Designing a minibinder against a HicB family antitoxin

The target is a HicB family antitoxin from Pseudomonadota, part of a bacterial toxin-antitoxin system. Its binding site consists of a beta strand near the N-terminus and the helices that follow, where hydrophobic side chains lie among charged ones.

Target sequence: MASPGKKSFPLRIDPVLWTEIERLAAQELRSANAQVEFLLREALERRGRLPPRGGAAEPPTAESVDG

Starting binder, 94 residues: SNEDEEELILVTVNIPKEIVEELEELVEEGKEEVKNEGEGPSLKELIAVILIKEIYRIILKERGEDDPEEYAELTKRPTKDVKRVIAAERAAAQ

Predicted starting complex, target first:
Amino acid sequence: MASPGKKSFPLRIDPVLWTEIERLAAQELRSANAQVEFLLREALERRGRLPPRGGAAEPPTAESVDG
Amino acid sequence: SNEDEEELILVTVNIPKEIVEELEELVEEGKEEVKNEGEGPSLKELIAVILIKEIYRIILKERGEDDPEEYAELTKRPTKDVKRVIAAERAAAQ
Repeated sequence: MASPGKKSFPLRIDPVLWTEIERLAAQELRSANAQVEFLLREALERRGRLPPRGGAAEPPTAESVDG
Repeated sequence: SNEDEEELILVTVNIPKEIVEELEELVEEGKEEVKNEGEGPSLKELIAVILIKEIYRIILKERGEDDPEEYAELTKRPTKDVKRVIAAERAAAQ
């Protein structure tokens, strides 16, 4: 059973890319799953959908979109 | 199709619910953007695409913009997809 704040997803992914995720996770001293979470958060931050974590403080121009 | 680019593996990831909610919104927006295509990406497909894009960004920065064609071959992805991602990342960084 997944932890309470998370949902489990089976993903089909290129094994070469998954190996890269594992390599990056090891560099950052985190689990592969934590690396996936980090990558998704970074992508959403760049799209202005999540606030930056830990004071990555200057979204330079999140264009506030009215739409 | 006779082009089986490569075999995918099945991995299970656990994603925080607040991230899932934002991804679900992107799925809905994608359906609006690609009405010609009939349907946009599923949630699982969007997650995979985002991971691919983020991995490419990191590798390009680590290797200093070496050769995207070489990277495409190592990852067994179509070179045009890799070049498109690289071009999009450079434009966003400008």

All structures and outcomes here are computed predictions, unconfirmed by experiment. The binder pairs its strand with the target's strand and lays its first two helices against the neighboring surface. Each candidate makes several substitutions in the parent sequence, the best binder so far, so the role of any single one is an inference.

1. Lysine 17 to leucine, isoleucine 55 to threonine, isoleucine 59 to leucine and aspartate 81 to tyrosine come out ahead in the prediction. On the binder's third helix, Tyr81 rests against target Asp14, where the aspartate made no steady contact. Adding a ring and removing a negative charge near an acidic residue may both help. On the second helix, the smaller Thr55 gives up target Glu20 and Leu39, keeps Ile21 and reaches Leu17. The two new leucines keep their predecessors' contacts. This candidate becomes the parent sequence.

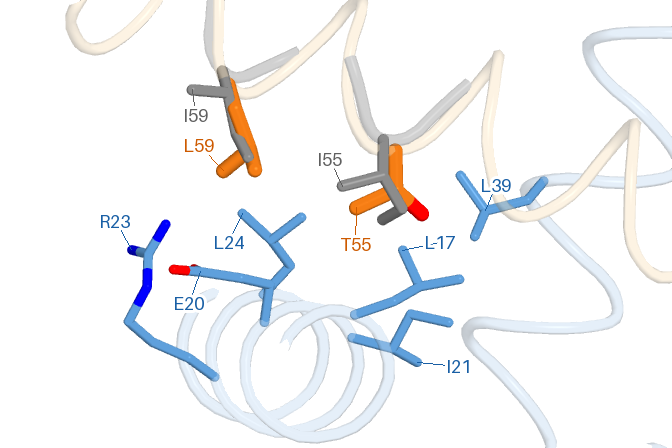
Isoleucine 55 to threonine and isoleucine 59 to leucine, old side chains gray and new ones orange, with target Leu17, Glu20 and Ile21 in blue. The close-ups each come from a single predicted structure, whose polar contacts are dashed; some don't hold up in repeat predictions, and the text doesn't count them.

2. With valine 11 to tyrosine, threonine 55 to tyrosine and arginine 63 to aspartate, the candidate falls behind in the prediction. Binder Tyr11 adds contact with target Ile13, but nearby binder Ile9 loses target Trp18, which may indicate crowding. Binder Tyr55 trades target Ile21 for Glu20, and position 63 loses its salt bridge to that glutamate.

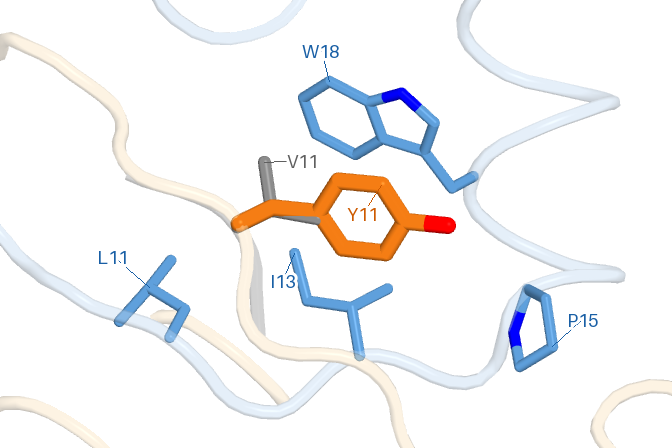
Valine 11 to tyrosine beside target Leu11, Ile13 and Trp18.

3. Isoleucine 15 to arginine, glutamate 18 to aspartate, leucine 26 to valine and leucine 59 to valine come out far behind. Binder Ile15 pairs its backbone with target Lys7 and nestles against Phe9 and Leu40. Arginine loses both the pairing and the packing, probably because a long, charged side chain suits this hydrophobic spot poorly. Position 18 also loses its salt bridge to target Arg41.

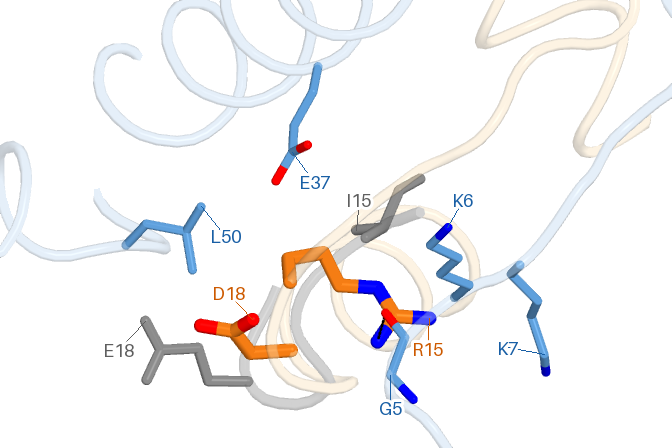
Isoleucine 15 to arginine and glutamate 18 to aspartate near target Lys7, Glu37 and Leu50, with the old binder laid onto the new pose.

4. Glutamate 7 to tryptophan, valine 11 to isoleucine and glutamate 25 to tyrosine leave the prediction about level, so the parent sequence stays. Binder Ile11 preserves the strand pairing and adds contact with target Ile13. On the first helix, Tyr25 lies against target Arg49 in place of a salt bridge, suggesting that this charge pair is replaceable.

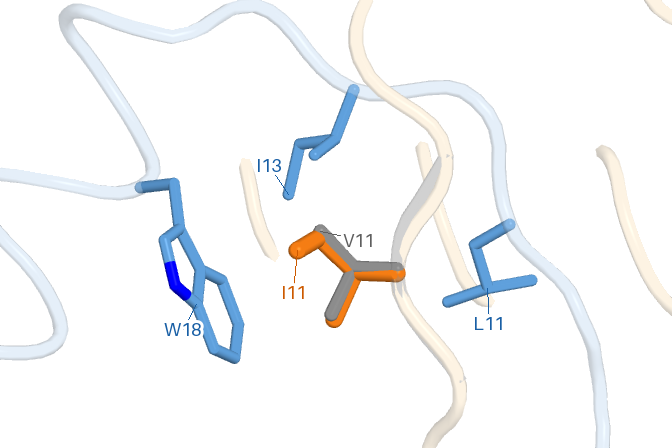
Valine 11 to isoleucine with target Leu11, Ile13 and Trp18.

5. A candidate combining asparagine 14 to aspartate, leucine 17 to glutamate, glutamate 22 to asparagine and leucine 59 to isoleucine roughly ties with the parent sequence. Binder Asp14, close to asparagine in shape, keeps the hydrogen bonds to target Ser8 and Asn33. Position 17 still bonds to target Gly5 through its backbone, which may explain why it accepts such different side chains.

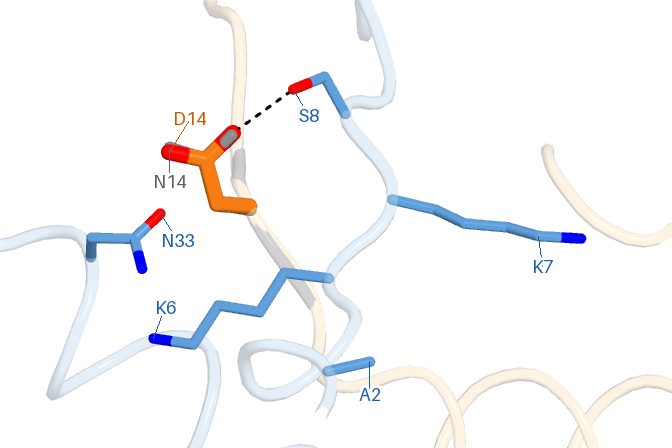
Asparagine 14 to aspartate among target Lys6, Ser8 and Asn33.

6. Glutamate 6 to glutamine, glutamate 7 to methionine, leucine 10 to tyrosine and leucine 51 to arginine put the candidate far behind in the prediction. Leu51, on the binder's second helix, sits against target Val36, Leu39 and Leu40. Arginine leaves that patch for target Leu17, and the cost of burying a charge is the likeliest reason. On the binder's strand, position 10 also shifts from target Pro10 to Arg12.

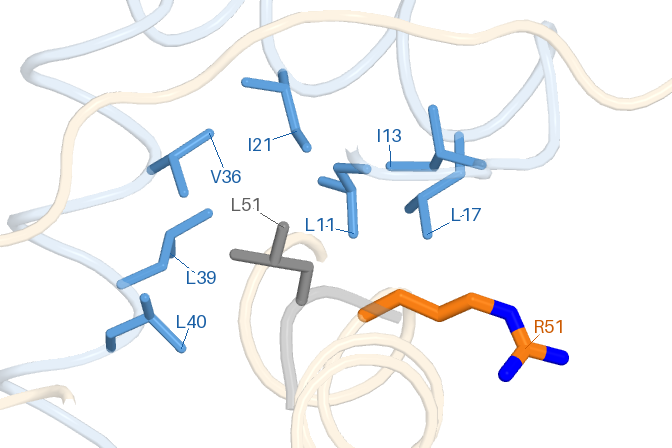
Leucine 51 to arginine with target Leu17, Val36, Leu39 and Leu40.

7. Threonine 12 to isoleucine, valine 13 to leucine, arginine 57 to glutamine and glutamate 62 to histidine come out behind. Binder Leu13 meets target Leu11, Trp18 and Val36 as valine does, but its neighbor Asn14 loses the hydrogen bond to target Ser8, so the extra bulk may nudge the strand. The binder's second helix also gives up position 57's contact with target Arg46 and position 62's salt bridge to target Arg23.

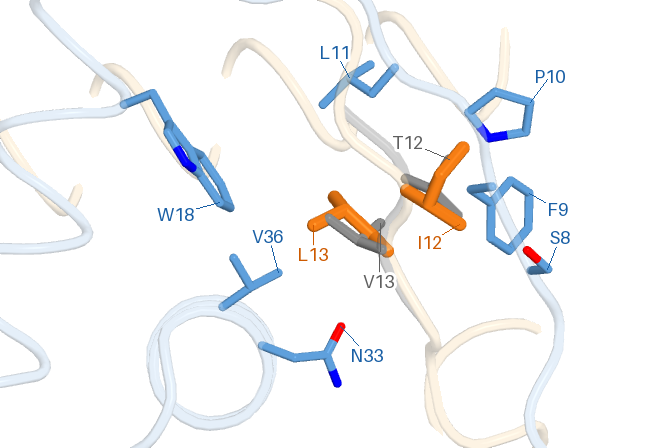
Valine 13 to leucine and threonine 12 to isoleucine near target Pro10, Leu11, Trp18 and Val36.

8. After isoleucine 15 to valine, glutamate 29 to valine, glutamate 54 to serine and tyrosine 81 to valine, the prediction hardly moves. Unlike arginine, valine at binder position 15 retains the backbone pairing and the packing against target Phe9 and Leu40. Binder Ser54 replaces a salt bridge to target Arg46 with a hydrogen bond. Binder Val81 only grazes target Asp14, which argues against the tyrosine ring being essential.

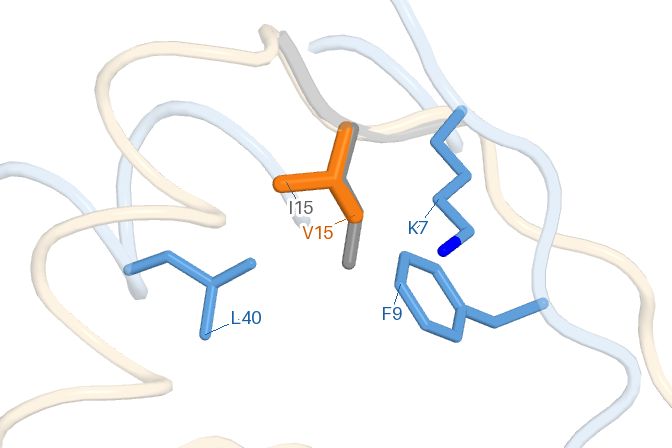
Isoleucine 15 to valine beside target Lys7, Phe9 and Leu40.

9. Isoleucine 9 to phenylalanine, glutamate 18 to glutamine, glutamate 22 to aspartate and lysine 44 to leucine come out about even. Binder Phe9 keeps the backbone bond to target Ile13 and still covers Pro15 and Trp18, so this end of the strand seems to have room for a ring. The salt bridge from position 18 to target Arg41 disappears without evident cost, pointing further toward position 15 as the trouble in candidate 3.

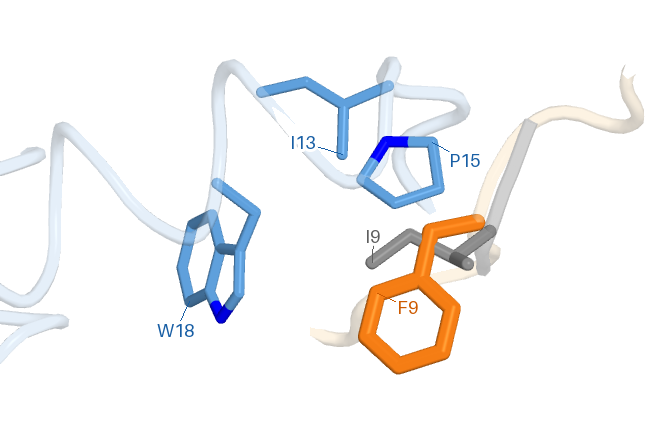
Isoleucine 9 to phenylalanine with target Ile13, Pro15 and Trp18.

10. Glutamate 6 to histidine, isoleucine 47 to methionine and glutamate 62 to glutamine make little difference to the prediction. Flexible and hydrophobic, binder Met47 stays against target Phe9 and Leu11 and extends to Leu40. Binder Gln62 exchanges the salt bridge to target Arg23 for a hydrogen bond to Gln27, plausibly an even trade.

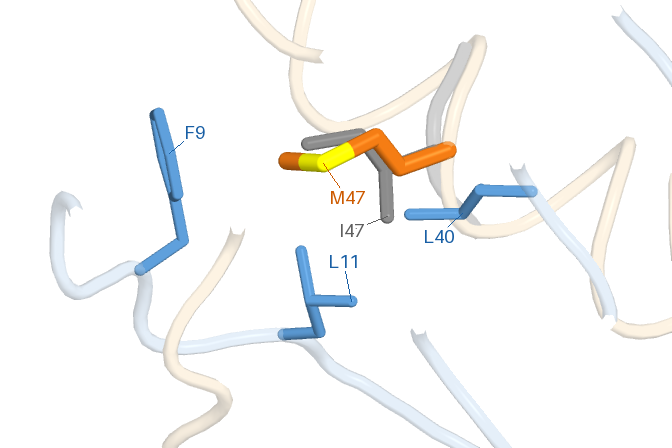
Isoleucine 47 to methionine among target Phe9, Leu11 and Leu40.

11. With asparagine 14 to glutamine, proline 16 to tyrosine, valine 20 to methionine and glutamate 54 to tryptophan, the candidate drops far behind. The prediction cannot place this binder reliably, so its contacts offer no explanation. Every substitution enlarges a residue already touching the target, which makes crowding a reasonable guess.

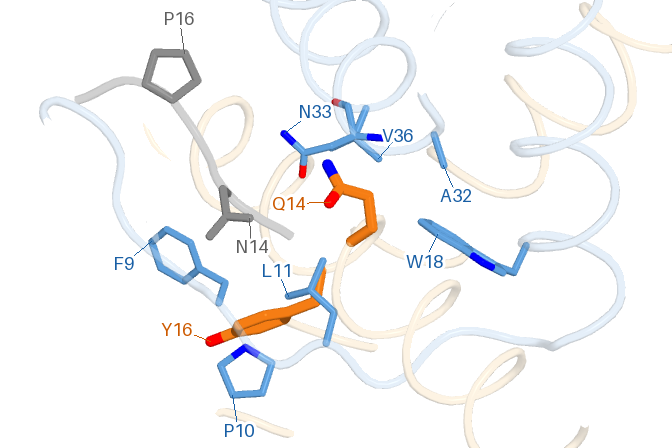
Asparagine 14 to glutamine and proline 16 to tyrosine, laid onto the parent sequence's pose, with target Phe9, Asn33 and Val36.

12. Proline 41 to leucine, isoleucine 52 to phenylalanine, aspartate 66 to threonine and valine 82 to alanine come out roughly level. Of these positions, only 52 steadily touches the target, and phenylalanine offers target Leu17 a hydrophobic surface much as isoleucine does.

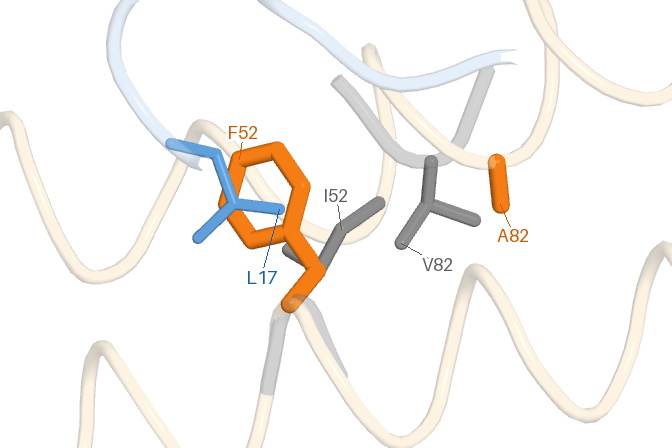
Isoleucine 52 to phenylalanine and valine 82 to alanine, shown with target Leu17.

13. Changing leucine 43 to isoleucine, leucine 59 to isoleucine and glutamate 89 to aspartate gives a near tie. The isoleucines preserve contact with target Phe9 and Glu20, respectively, as expected of such similar side chains. The shorter binder Asp89 loses a salt bridge to target Arg12, apparently a dispensable one.

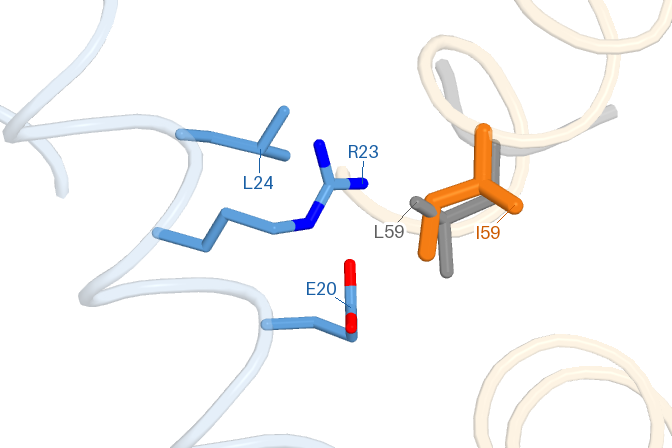
Leucine 59 to isoleucine near target Glu20, Arg23 and Leu24.

14. Glutamate 54 to proline, arginine 63 to leucine and arginine 77 to isoleucine land far behind in the prediction. Binder Pro54 keeps target Leu39 but loses Ala43 and the salt bridge to Arg46, while position 63 loses its bridge to target Glu20. Each of those contacts also disappears in a level candidate. The likelier problem is therefore proline itself, which lacks the backbone hydrogen bond donor that the middle of a helix needs.

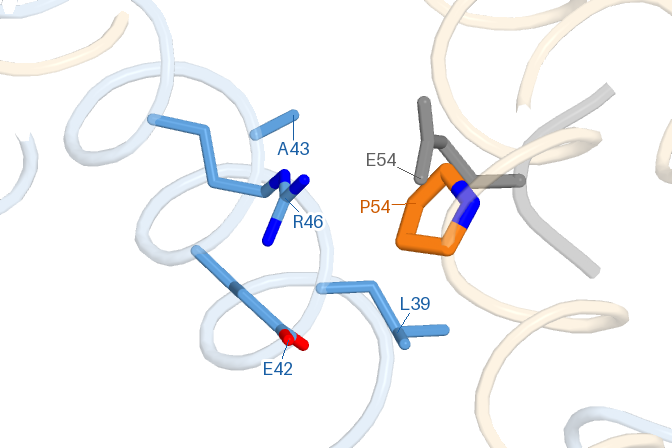
Glutamate 54 to proline with target Leu39, Ala43 and Arg46.

15. Glutamate 7 to valine, valine 11 to arginine and isoleucine 50 to leucine come out ahead in the prediction. Binder Arg11 keeps the backbone pairing with target Leu11 and touches Ile13 as well as Trp18, presumably through the nonpolar stem of its side chain. Binder Leu50 stays on target Leu40 and Ala43, while Glu54, a helical turn away, gains contact with target Glu42. Position 7 only brushes target Pro15 either way. These small shifts reveal no single cause, and all three substitutions enter the parent sequence.

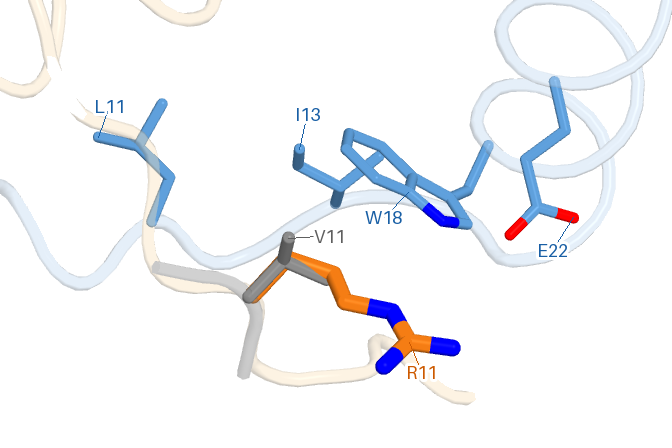
Valine 11 to arginine beside target Leu11, Ile13, Trp18 and Glu22.

16. A candidate carrying glutamate 6 to tyrosine, valine 13 to phenylalanine, lysine 44 to aspartate and alanine 88 to tryptophan comes out far behind. Binder Phe13 adds contact with target Asn33, yet binder Asn14 loses its hydrogen bond to target Ser8, just as it does with leucine at 13. Binder Asp44 largely withdraws from target Phe9 and Leu11. Since leucine is tolerated at 44, that spot may need a nonpolar stretch, which lysine has and aspartate lacks.

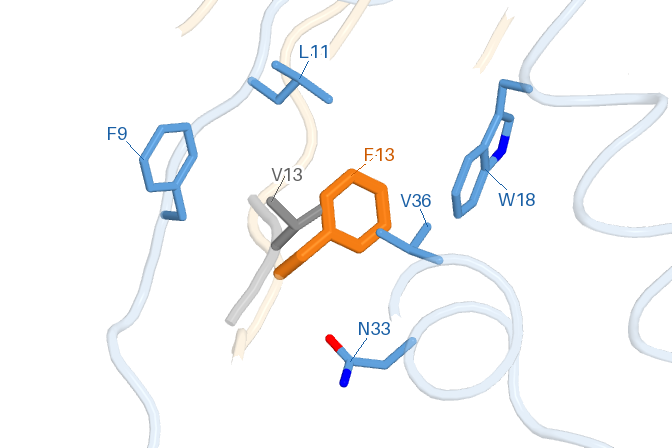
Valine 13 to phenylalanine among target Leu11, Trp18, Asn33 and Val36.

17. Arginine 11 to valine, glutamate 21 to lysine, leucine 50 to isoleucine and arginine 57 to lysine fall behind in the prediction. The reverted positions, 11 and 50, keep their partners, and position 21 has none. However, binder Ile47 loses target Leu40, binder Glu54 loses target Glu42, and binder Lys57 remains near the like charge of target Arg46 without arginine's packing against it. A looser fit along the second helix may be responsible.

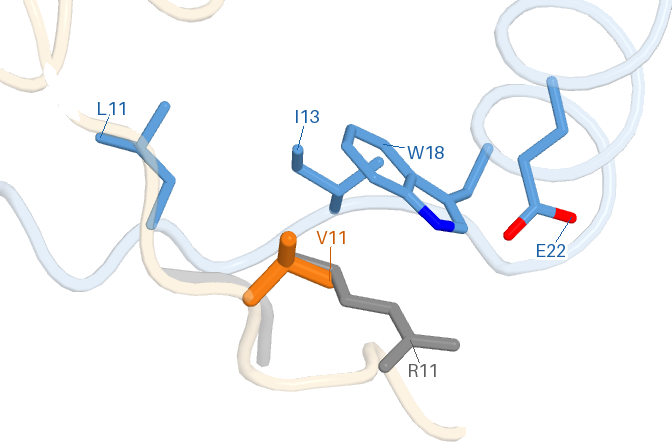
Arginine 11 to valine with target Leu11, Ile13, Trp18 and Glu22.

18. With arginine 11 to valine, asparagine 14 to aspartate, glutamate 22 to asparagine and tyrosine 81 to valine, the prediction stays about level. Binder Val11 lets go of target Ile13 and binder Val81 only skims target Asp14, while positions 14 and 22 keep their contacts. Arginine at 11 thus looks optional, hinting that position 50 may matter more in candidates 15 and 17.

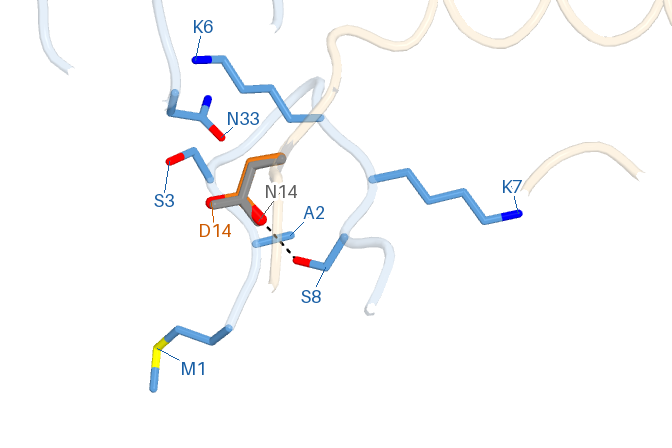
Asparagine 14 to aspartate near target Lys6, Lys7, Ser8 and Asn33.

The best design is candidate 15, which comes out far ahead of the starting binder and has a confidently predicted interface. It carries Leu17, Thr55, Leu59 and Tyr81 from candidate 1, plus Val7, Arg11 and Leu50.

Final binder: SNEDEEVLILRTVNIPLEIVEELEELVEEGKEEVKNEGEGPSLKELIAVLLIKETYRILLKERGEDDPEEYAELTKRPTKYVKRVIAAERAAAQ

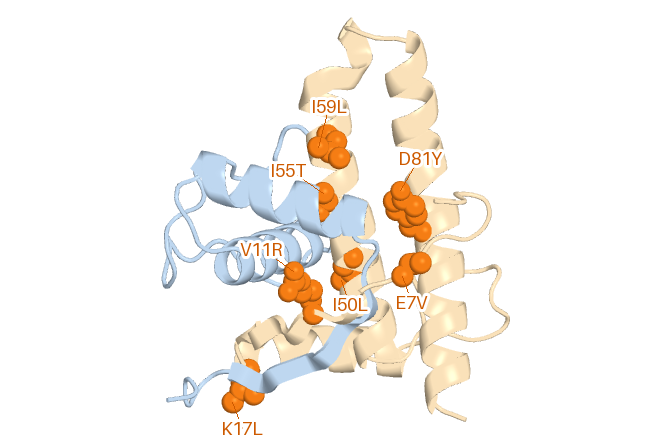
The final complex, with the target pale blue, the binder pale orange and side chains that differ from the start as orange spheres.

The predictions favor a binder that extends the target's strand through backbone bonds from binder positions 9, 11, 13 and 15. Position 13 appears best served by a compact valine against target Leu11, Trp18 and Val36, and position 15 by isoleucine or valine against target Phe9 and Leu40. Between them, asparagine or aspartate can bond to target Ser8. Position 9 accepts isoleucine or phenylalanine, and position 11 accepts valine, isoleucine or arginine.

On the binder's second helix, the predictions favor hydrophobic side chains at 43, 47, 50 and 51, with leucine at the last two, to cover target Phe9, Leu11, Val36, Leu39, Leu40 and Ala43. Glutamate or serine suits position 54, and arginine may be worth keeping at 57. Individual salt bridges around the rim seem to matter less. The changes to avoid, each seen only alongside other substitutions, are arginine at 15 or 51, extra bulk at 13, aspartate at 44, proline at 54, and enlarging positions 14, 16, 20 and 54 together.